Fv variants against an ANR family transcriptional regulator

The target was an ANR family transcriptional regulator, or possibly one domain of it. Its site lay on helices, and the binder was an antibody Fv with VH and VL chains. All structures and shifts in binding described here came from computation, not from measurement.

Target sequence: MSFKYRDSPLYFRAAREAAHIEREGDYLRASKIWNKAARHSRNTQNIEWAENRSDFCLKQLERDKNNENTRRRDRKASRQ

Starting design: VH: QITLKESGPTLVKPTQTLTLTCTVSGFSLTDYSVHWIRQPPGKALEWLGVIRITGRTRYNAAFMSRLTITKDNSKNQVVLTMNNMDPVDTATYYCARTQAGKFYFDYWGQGTLVTVSS VL: DIQMTQSPSSLSASVGDRVTITCKASQDIDDALAWYQQKPGKAPKLLIYYASNRATGVPDRFSGSGYGTDFTFTISSLQPEDIATYFCQQKEQRPYTFGQGTKLEIK

This is the structural model for those sequences.
């Protein structure tokens, strides 16, 4: 059975925007836009892609927060 | 007809592991994500976690250390495992579905009351 | 976590009355809000998704509105079968969280 991989124009617009914001490192905003893309999608492969990118963005946001917390602790410890 | 039904023990002792099975009918686990949600008596619903159409899982961080969700697409079954049960885990446990990419739970099981006591 | 606060926690109204329930999110959730009806001993039933869309088979007297943090659920003309607890749910951010519920009784 042939399978169509087309999707809504709203999916592609949101996915392009999310990818752009992700490349700028704004991971919280990118994660939200990837979820919006998944909502507009009619294609299960694109839905999984968008949800995986959203999860990736949240993981990167948490990694950034952890790195900043470590730097603050190291700075505080070195002053003692 | 779209149905979800939770089955498993209704009484569990503290420290034991809870295993609940959600059996689905009328739809495919390759098209819908299945979530576990519980409702302690007289309290708000709590989201526990999801297993997506691909088998990927995401858990509420409050339960992540003791929660596992698995599925078997061919058996139409989703399984919740929750370790180290405590009386505060007494609740009605529901499974519910969401179309992939959506956020609303359009069909829920009847729920099963699980009591955790000595 | 995003907290969902409903108001009021309970209310009594007469058949035919207009009933309004509000839900406030602690963060902007756009339109990622659903409303459910739960009768005693039963599973929740989806009424409204994406803040304002009625689910299939839901009567016209049920409606929802809002965007961002402030959401309203309305029953335009209360019917006897509408005795239930109503609650909102956000799915903008994991963990998905629910309002504490509004218990609706008919005088």
């Amino acid at each position: 059975m042939s399978f169509k991989y087309r999707d809504s124009p709203l999916y592609f617009r949101a996915a392009r925007e999310a990818a752009h914001i992700e490349r700028e490192g704004d991971y919280l905003r990118a994660s939200k836009i990837w979820n919006k893309a998944a909502r507009h999608s009619r294609n299960t492969q694109n839905i999984e892609w968008a949800e995986n990118r959203s999860d990736f963005c949240l993981k990167q946001l948490e990694r950034d927060k952890n790195n900043e917390n470590t730097r603050r602790r190291d700075r505080k410890a070195s002053r003692q | 007809q779209i149905t979800l039904k939770e089955s498993g023990p209704t009484l569990v002792k503290p420290t034991q592991t809870l295993t609940l099975t959600c059996t689905v009918s009328g739809f495919s686990l390759t098209d819908y994500s299945v979530h576990w949600i519980r409702q302690p008596p007289g309290k708000a619903l709590e989201w526990l976690g999801v297993i997506r159409i691909t088998g990927r899982t995401r858990y509420n961080a409050a339960f992540m250390s003791r929660l596992t969700i698995t599925k078997d697409n061919s058996k139409n079954q989703v399984v919740l495992t929750m370790n180290n049960m405590d009386p505060v885990d007494t609740a009605t446990y529901y499974c519910a579905r969401t179309q992939a990419g959506k956020f609303y739970f359009d069909y829920w099981g009847q729920g099963t009351l699980v009591t955790v006591s000595s | 976590d995003i907290q969902m606060t409903q108001s009021p926690s309970s209310l009594s109204a007469s058949v035919g009355d207009r009933v309004t329930i509000t839900c406030k999110a602690s963060q902007d959730i756009d339109d990622a809000l659903a409303w459910y009806q739960q009768k005693p001993g039963k599973a929740p039933k989806l009424l409204i998704y994406y803040a304002s869309n009625r689910a299939t088979g839901v009567p016209d007297r049920f409606s929802g509105s809002g965007y961002g943090t402030d959401f309203t659920f309305t029953i335009s003309s209360l019917q006897p079968e509408d005795i239930a607890t109503y609650f909102c749910q956000q799915k903008e951010q994991r963990p998905y969280t629910f309002g504490q519920g509004t218990k609706l009784e008919i005088k």

Numbering ran sequentially along each chain, not by an antibody scheme. The target's site included an acidic stretch (Glu48, Glu51 and Asp55, around Asn52), an uncharged patch (Thr44, Gln45 and Ile47) and a basic side (Lys32 and Arg39). In the starting design, CDR-H2 lay along the acidic stretch, CDR-H3 reached target Arg39, Ile47 and Glu51, and VL met target Arg39 and Asp55. Each trial was built on and compared with the current lead, initially the starting design.

Trial 1. VH Gly101Ile, in CDR-H3, ranked far lower than the current lead. The glycine backbone had hydrogen-bonded to target Glu51, and the variant could not be placed reliably on the target. A backbone approaching that closely probably left no room for a branched side chain.

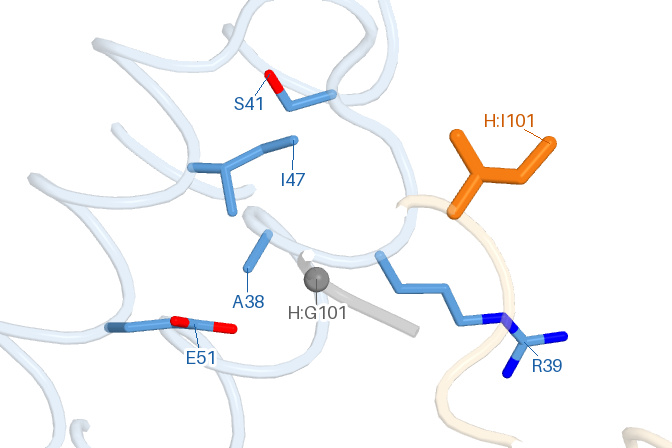
VH Gly101Ile laid onto the earlier design's pose, with the old side chain gray, the new one orange and target Ala38, Ile47 and Glu51 blue. Here and below, any dashes link polar atoms that lie close in one sampled model; the description keeps to bonds found in a majority of the models.

Trial 2. VH Arg52Ser together with VL Glu92Tyr made binding far less likely, by the model. VH Arg52, in CDR-H2, had formed salt bridges with target Glu51 and Asp55, whereas VL Glu92, in CDR-L3, had only grazed target Lys32 and Asn35. No dependable pose emerged. Losing the bridges seemed the likelier cause, though the edits were not separated.

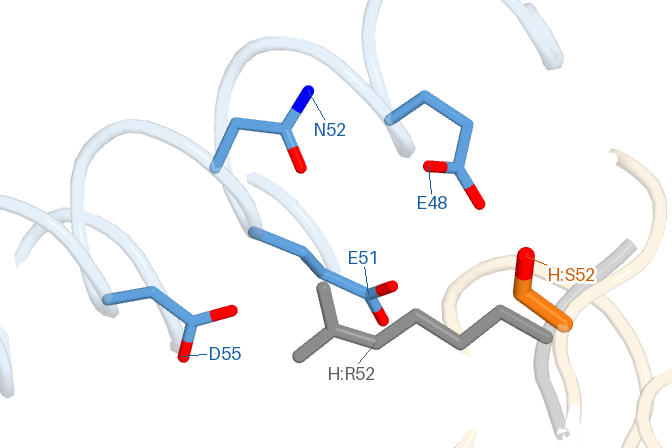
VH Arg52Ser overlaid on the earlier pose, near target Glu48, Glu51, Asn52 and Asp55.

Trial 3. With VH Arg52His and VH Arg56Gly, the design ranked lower. The first arginine had bridged to target Glu51 and Asp55, and the second had rested against target Asn52 and hydrogen-bonded to it. The variant's placement was uncertain. Together the edits stripped positive charge from a loop facing acidic residues, which plausibly explained the drop.

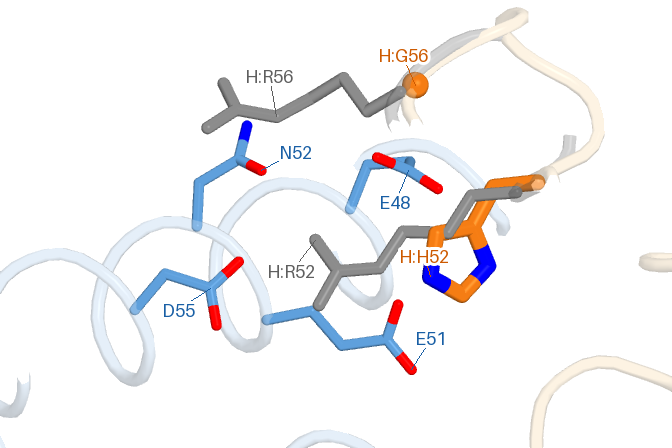
VH Arg52His and VH Arg56Gly on the earlier pose, beside target Glu48, Glu51, Asn52 and Asp55.

Trial 4. VL Tyr50Gln, in CDR-L2, lowered the ranking. The tyrosine had lain against target Arg39, and the new complex was too uncertain to assign contacts. An aromatic ring offers a broad face to arginine's flat guanidinium group, which a flexible glutamine probably could not match.

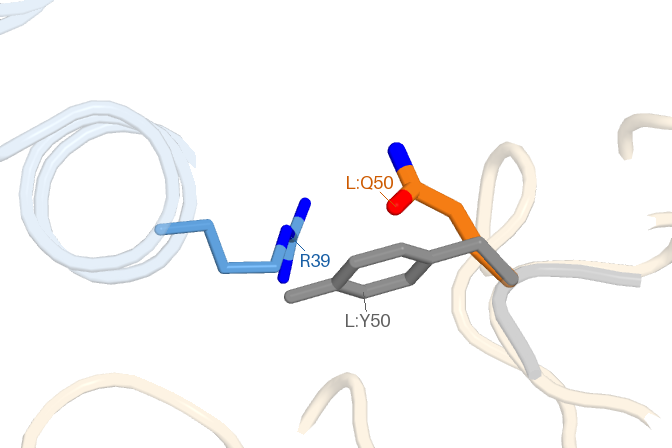
VL Tyr50Gln beside target Arg39.

Trial 5. The pair VH Gly101Arg and VL Tyr50Leu ranked far lower. The original residues had supplied a backbone hydrogen bond to target Glu51 and packing against target Arg39, respectively, and the variant had no trustworthy pose. Crowding in CDR-H3 and loss of the ring could each have contributed.

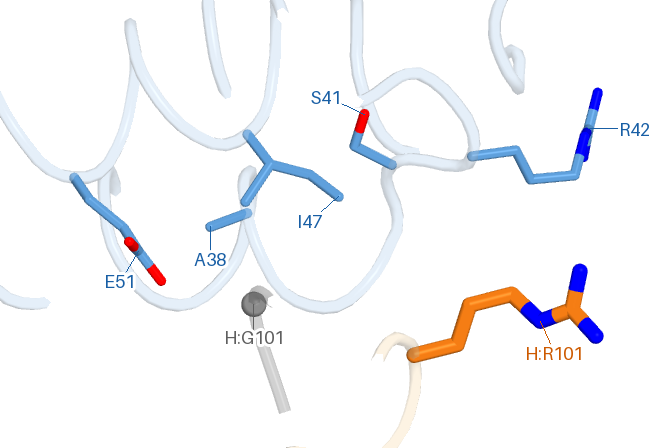
VH Gly101Arg superimposed on the earlier pose, among target Ala38, Ser41, Arg42, Ile47 and Glu51.

Trial 6. VH Arg52Lys left the ranking essentially unchanged, and the current lead stayed. Lysine kept the salt bridge to target Glu51 but not the one to Asp55. This suggested that, in this background, a long positive side chain reaching the acidic stretch mattered more than the additional bridge.

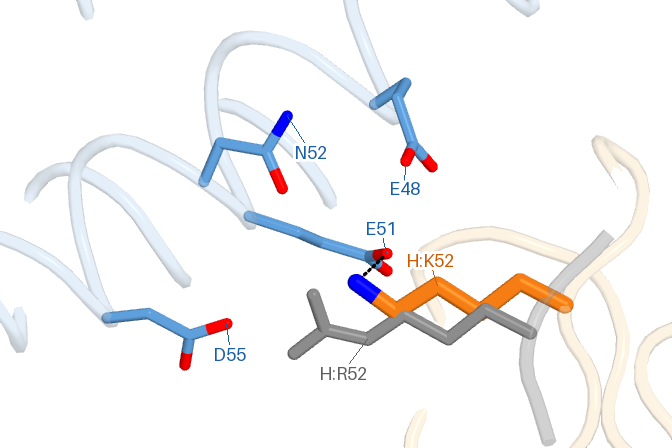
VH Arg52Lys with target Glu48, Glu51, Asn52 and Asp55.

Trial 7. VH Thr54Phe, in CDR-H2, ranked far higher and became the current lead. Threonine had touched target Glu48 and hydrogen-bonded to it. Phenylalanine gave up that bond but spread across target Thr44, Gln45 and Glu48. Polar residues also present carbon surface, and covering it with a ring was apparently worth more than a hydrogen bond that water could replace.

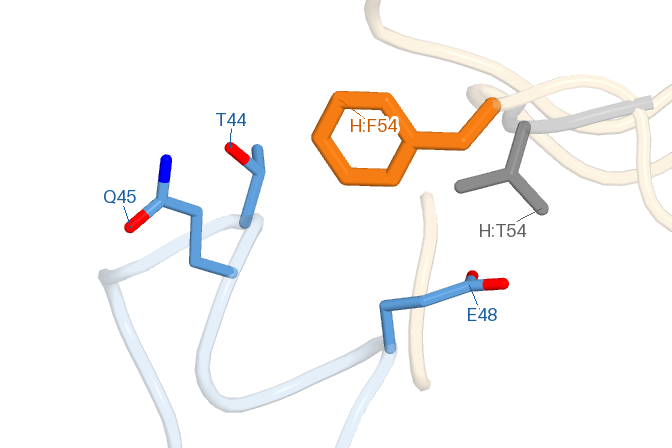
VH Thr54Phe next to target Thr44, Gln45 and Glu48.

Trial 8. After VL Arg94Leu, in CDR-L3, the design was far less likely to bind, by the model. Arginine had formed a salt bridge with target Asp55, and the leucine variant found no well-defined position. Replacing that carboxylate's charged partner with a hydrocarbon was the probable cost.

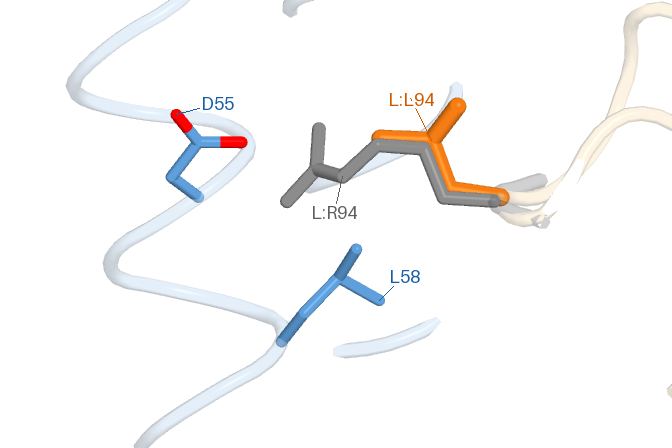
VL Arg94Leu laid over the earlier pose, near target Asp55 and Leu58.

Trial 9. VL Arg94Lys ranked higher and was carried forward. Lysine preserved the salt bridge to target Asp55, and new bridges appeared elsewhere: VH Arg52 to target Glu48, and VL Asp28 and Asp30, in CDR-L1, to target Lys32. The smaller cation may have let the Fv settle so that other charges paired up.

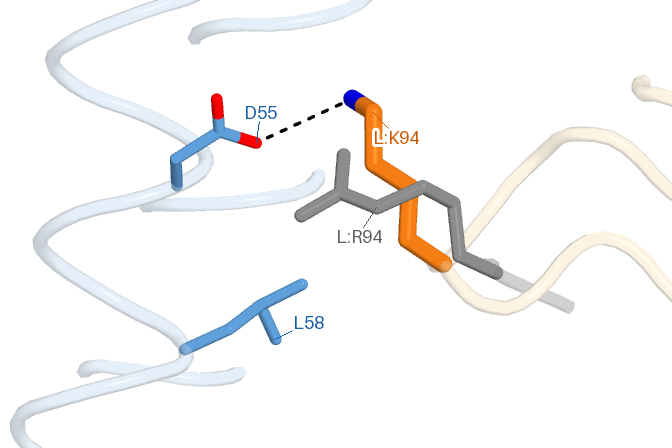
VL Arg94Lys with target Asp55 and Leu58.

Trial 10. VH Arg52Asn ranked far lower. In the current lead, this arginine bridged to target Glu48, Glu51 and Asp55, leaned on Glu51 and hydrogen-bonded to target Asn52. No reliable pose was obtained with asparagine, which was presumably too short to span the acidic stretch and had no charge to offset it.

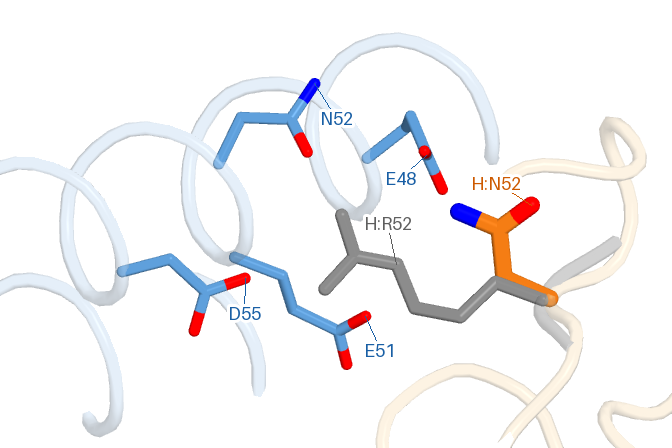
VH Arg52Asn placed on the earlier pose, facing target Glu48, Glu51, Asn52 and Asp55.

Trial 11. Combining VH Phe103Leu with VL Gln93Ile made binding more likely, by the model, and both edits entered the current lead. In CDR-H3, the phenylalanine had pressed against target Asn35 and Arg39, while leucine made no lasting target contact. In CDR-L3, isoleucine met target Leu58 as glutamine had. A hydrophobic partner may have suited target Leu58 better, but neither edit could be credited alone.

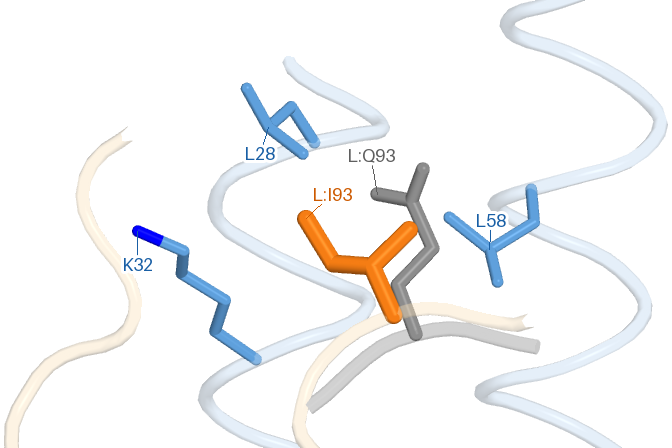
VL Gln93Ile near target Leu28, Lys32 and Leu58.

Trial 12. VH Arg52Asn, repeated on the updated current lead, ranked lower. This time asparagine made a hydrogen bond to target Glu48, in place of arginine's network with target Glu48, Glu51, Asn52 and Asp55. The penalty was smaller than in trial 10, but a neutral amide again appeared a poor substitute for a positive charge.

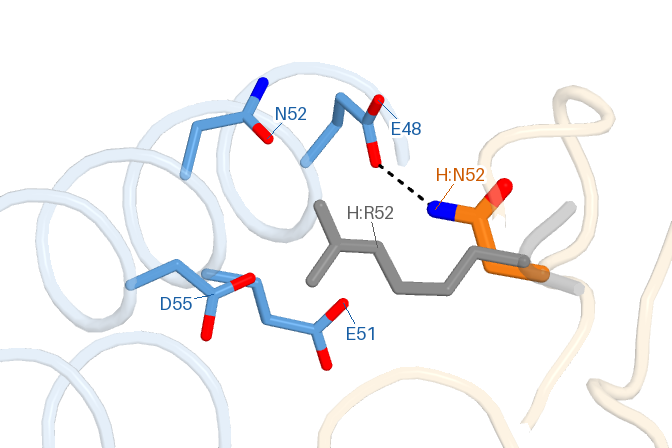
VH Arg52Asn among target Glu48, Glu51, Asn52 and Asp55.

Trial 13. VL Tyr50Asp left the design less likely to bind, by the model. Tyrosine's packing against target Arg39 disappeared, aspartate held no persistent contact, and VL Asp28 lost its salt bridge to target Lys32. Although opposite in charge to the arginine, aspartate was perhaps too short to reach it. As in trial 4, the ring seemed to matter.

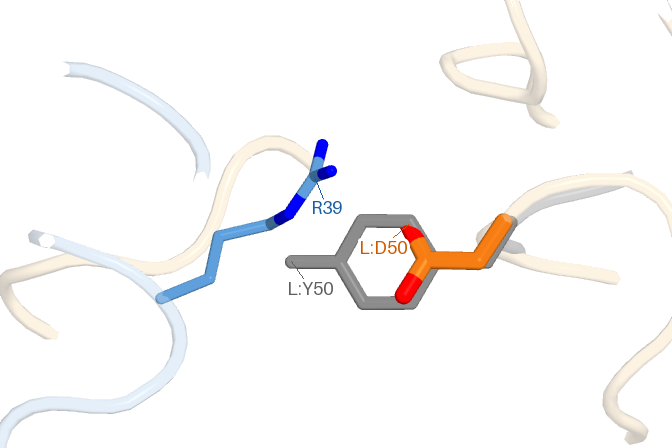
VL Tyr50Asp alongside target Arg39.

Trial 14. VH Lys102Trp with VL Tyr50Thr ranked far lower. Both original residues had engaged target Arg39, the CDR-H3 lysine by hydrogen-bonding to its backbone and the tyrosine by packing. Neither replacement touched the target consistently. Salt bridges also vanished from VL Asp31 to target Arg39, VL Asp28 to target Lys32 and VH Arg56 to target Glu48. The hold around target Arg39 apparently unravelled, though each edit's share was unknown.

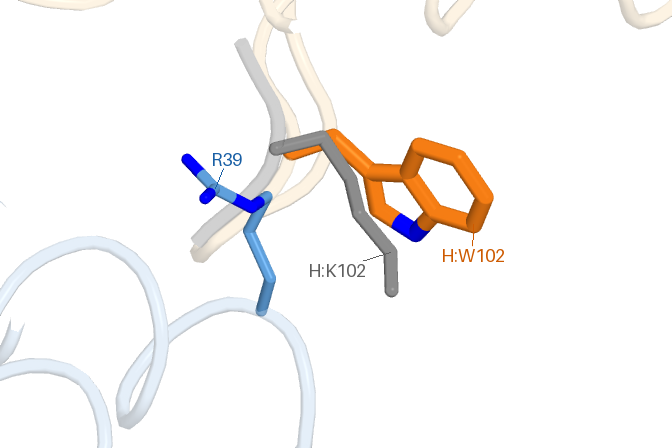
VH Lys102Trp beside target Arg39.

Trial 15. VH Gly101Ala made binding far less likely, by the model. Alanine kept the backbone hydrogen bond to target Glu51 and added packing against target Ala38. VH Leu103 now touched target Arg39, and VL Ile93 reached target Leu28 and Lys32. However, VH Lys102 lost its bond to the target Arg39 backbone, and the bridges from VH Arg56 to target Glu48 and VL Asp28 to target Lys32 broke. Even a methyl group seemed enough to shift the interface, at a cost the extra packing did not repay.

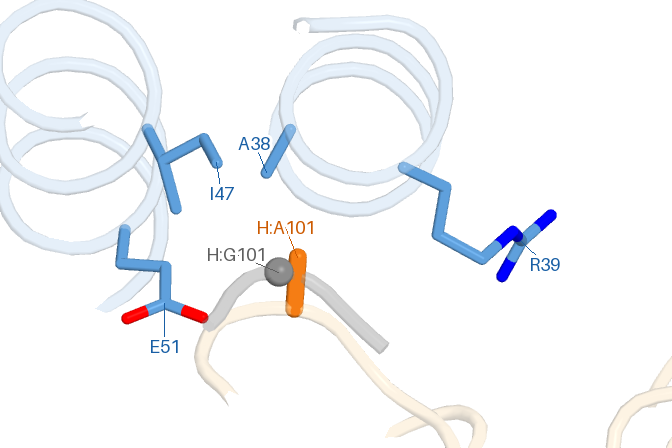
VH Gly101Ala with target Ala38, Arg39, Ile47 and Glu51.

Trial 16. VL Glu92Tyr, on its own, ranked lower. Like glutamate, tyrosine lay against target Lys32 and kept a backbone hydrogen bond with target Asn35. Target Lys32 gained a hydrogen bond from VL Gln27 and packing from VL Ile93, but lost its salt bridges to VL Asp28 and Asp30. The VH Gly101 bond to target Glu51 also went. The bulky neutral ring probably disturbed the acidic surroundings that suited this lysine.

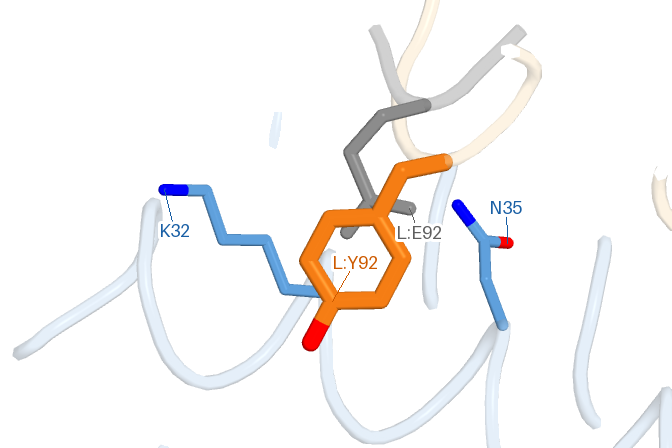
VL Glu92Tyr near target Lys32 and Asn35.

The best design overall came from trial 11 and carried VH Thr54Phe, VH Phe103Leu, VL Gln93Ile and VL Arg94Lys. It ranked far higher than the starting design, and its interface was predicted with confidence.

Final design: VH: QITLKESGPTLVKPTQTLTLTCTVSGFSLTDYSVHWIRQPPGKALEWLGVIRIFGRTRYNAAFMSRLTITKDNSKNQVVLTMNNMDPVDTATYYCARTQAGKLYFDYWGQGTLVTVSS VL: DIQMTQSPSSLSASVGDRVTITCKASQDIDDALAWYQQKPGKAPKLLIYYASNRATGVPDRFSGSGYGTDFTFTISSLQPEDIATYFCQQKEIKPYTFGQGTKLEIK

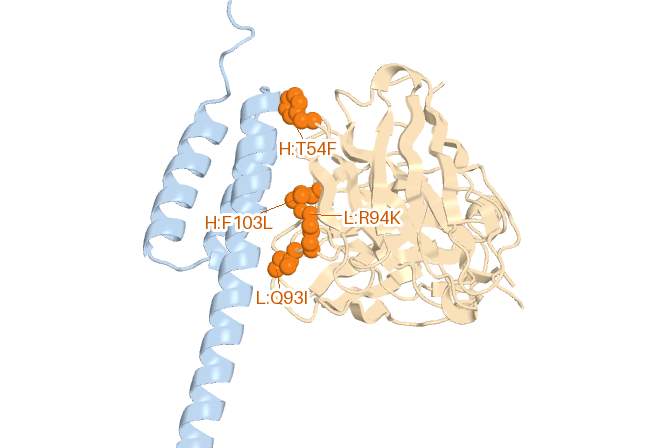
The whole final complex, with the target pale blue, the binder pale orange and side chains that differ from the start as orange spheres.

The predictions favored positive charge facing the target's Glu48, Glu51 and Asp55. VH Arg52 was central, joined by VH Arg56 and Arg58, and lysine did about as well at VH 52 in the starting background. At VL 94, lysine ranked above arginine, and leucine far below it. Aromatic rings were favored at VH 54, across target Thr44, Gln45 and Glu48, and at VL 50, against target Arg39. On the basic side, the best design placed VL Asp28, Asp30 and Glu92 around target Lys32, and held target Arg39 with VL Asp31 and VH Lys102. VL Ile93, against target Leu58, was supported only in combination with VH Leu103.

The predictions argued against replacing glycine at VH 101, even with alanine, against neutral residues at VH 52 or VL 94, against removing the VL Tyr50 ring, and against tyrosine at VL 92. Added packing was not favored when it came at the expense of the surrounding salt bridges.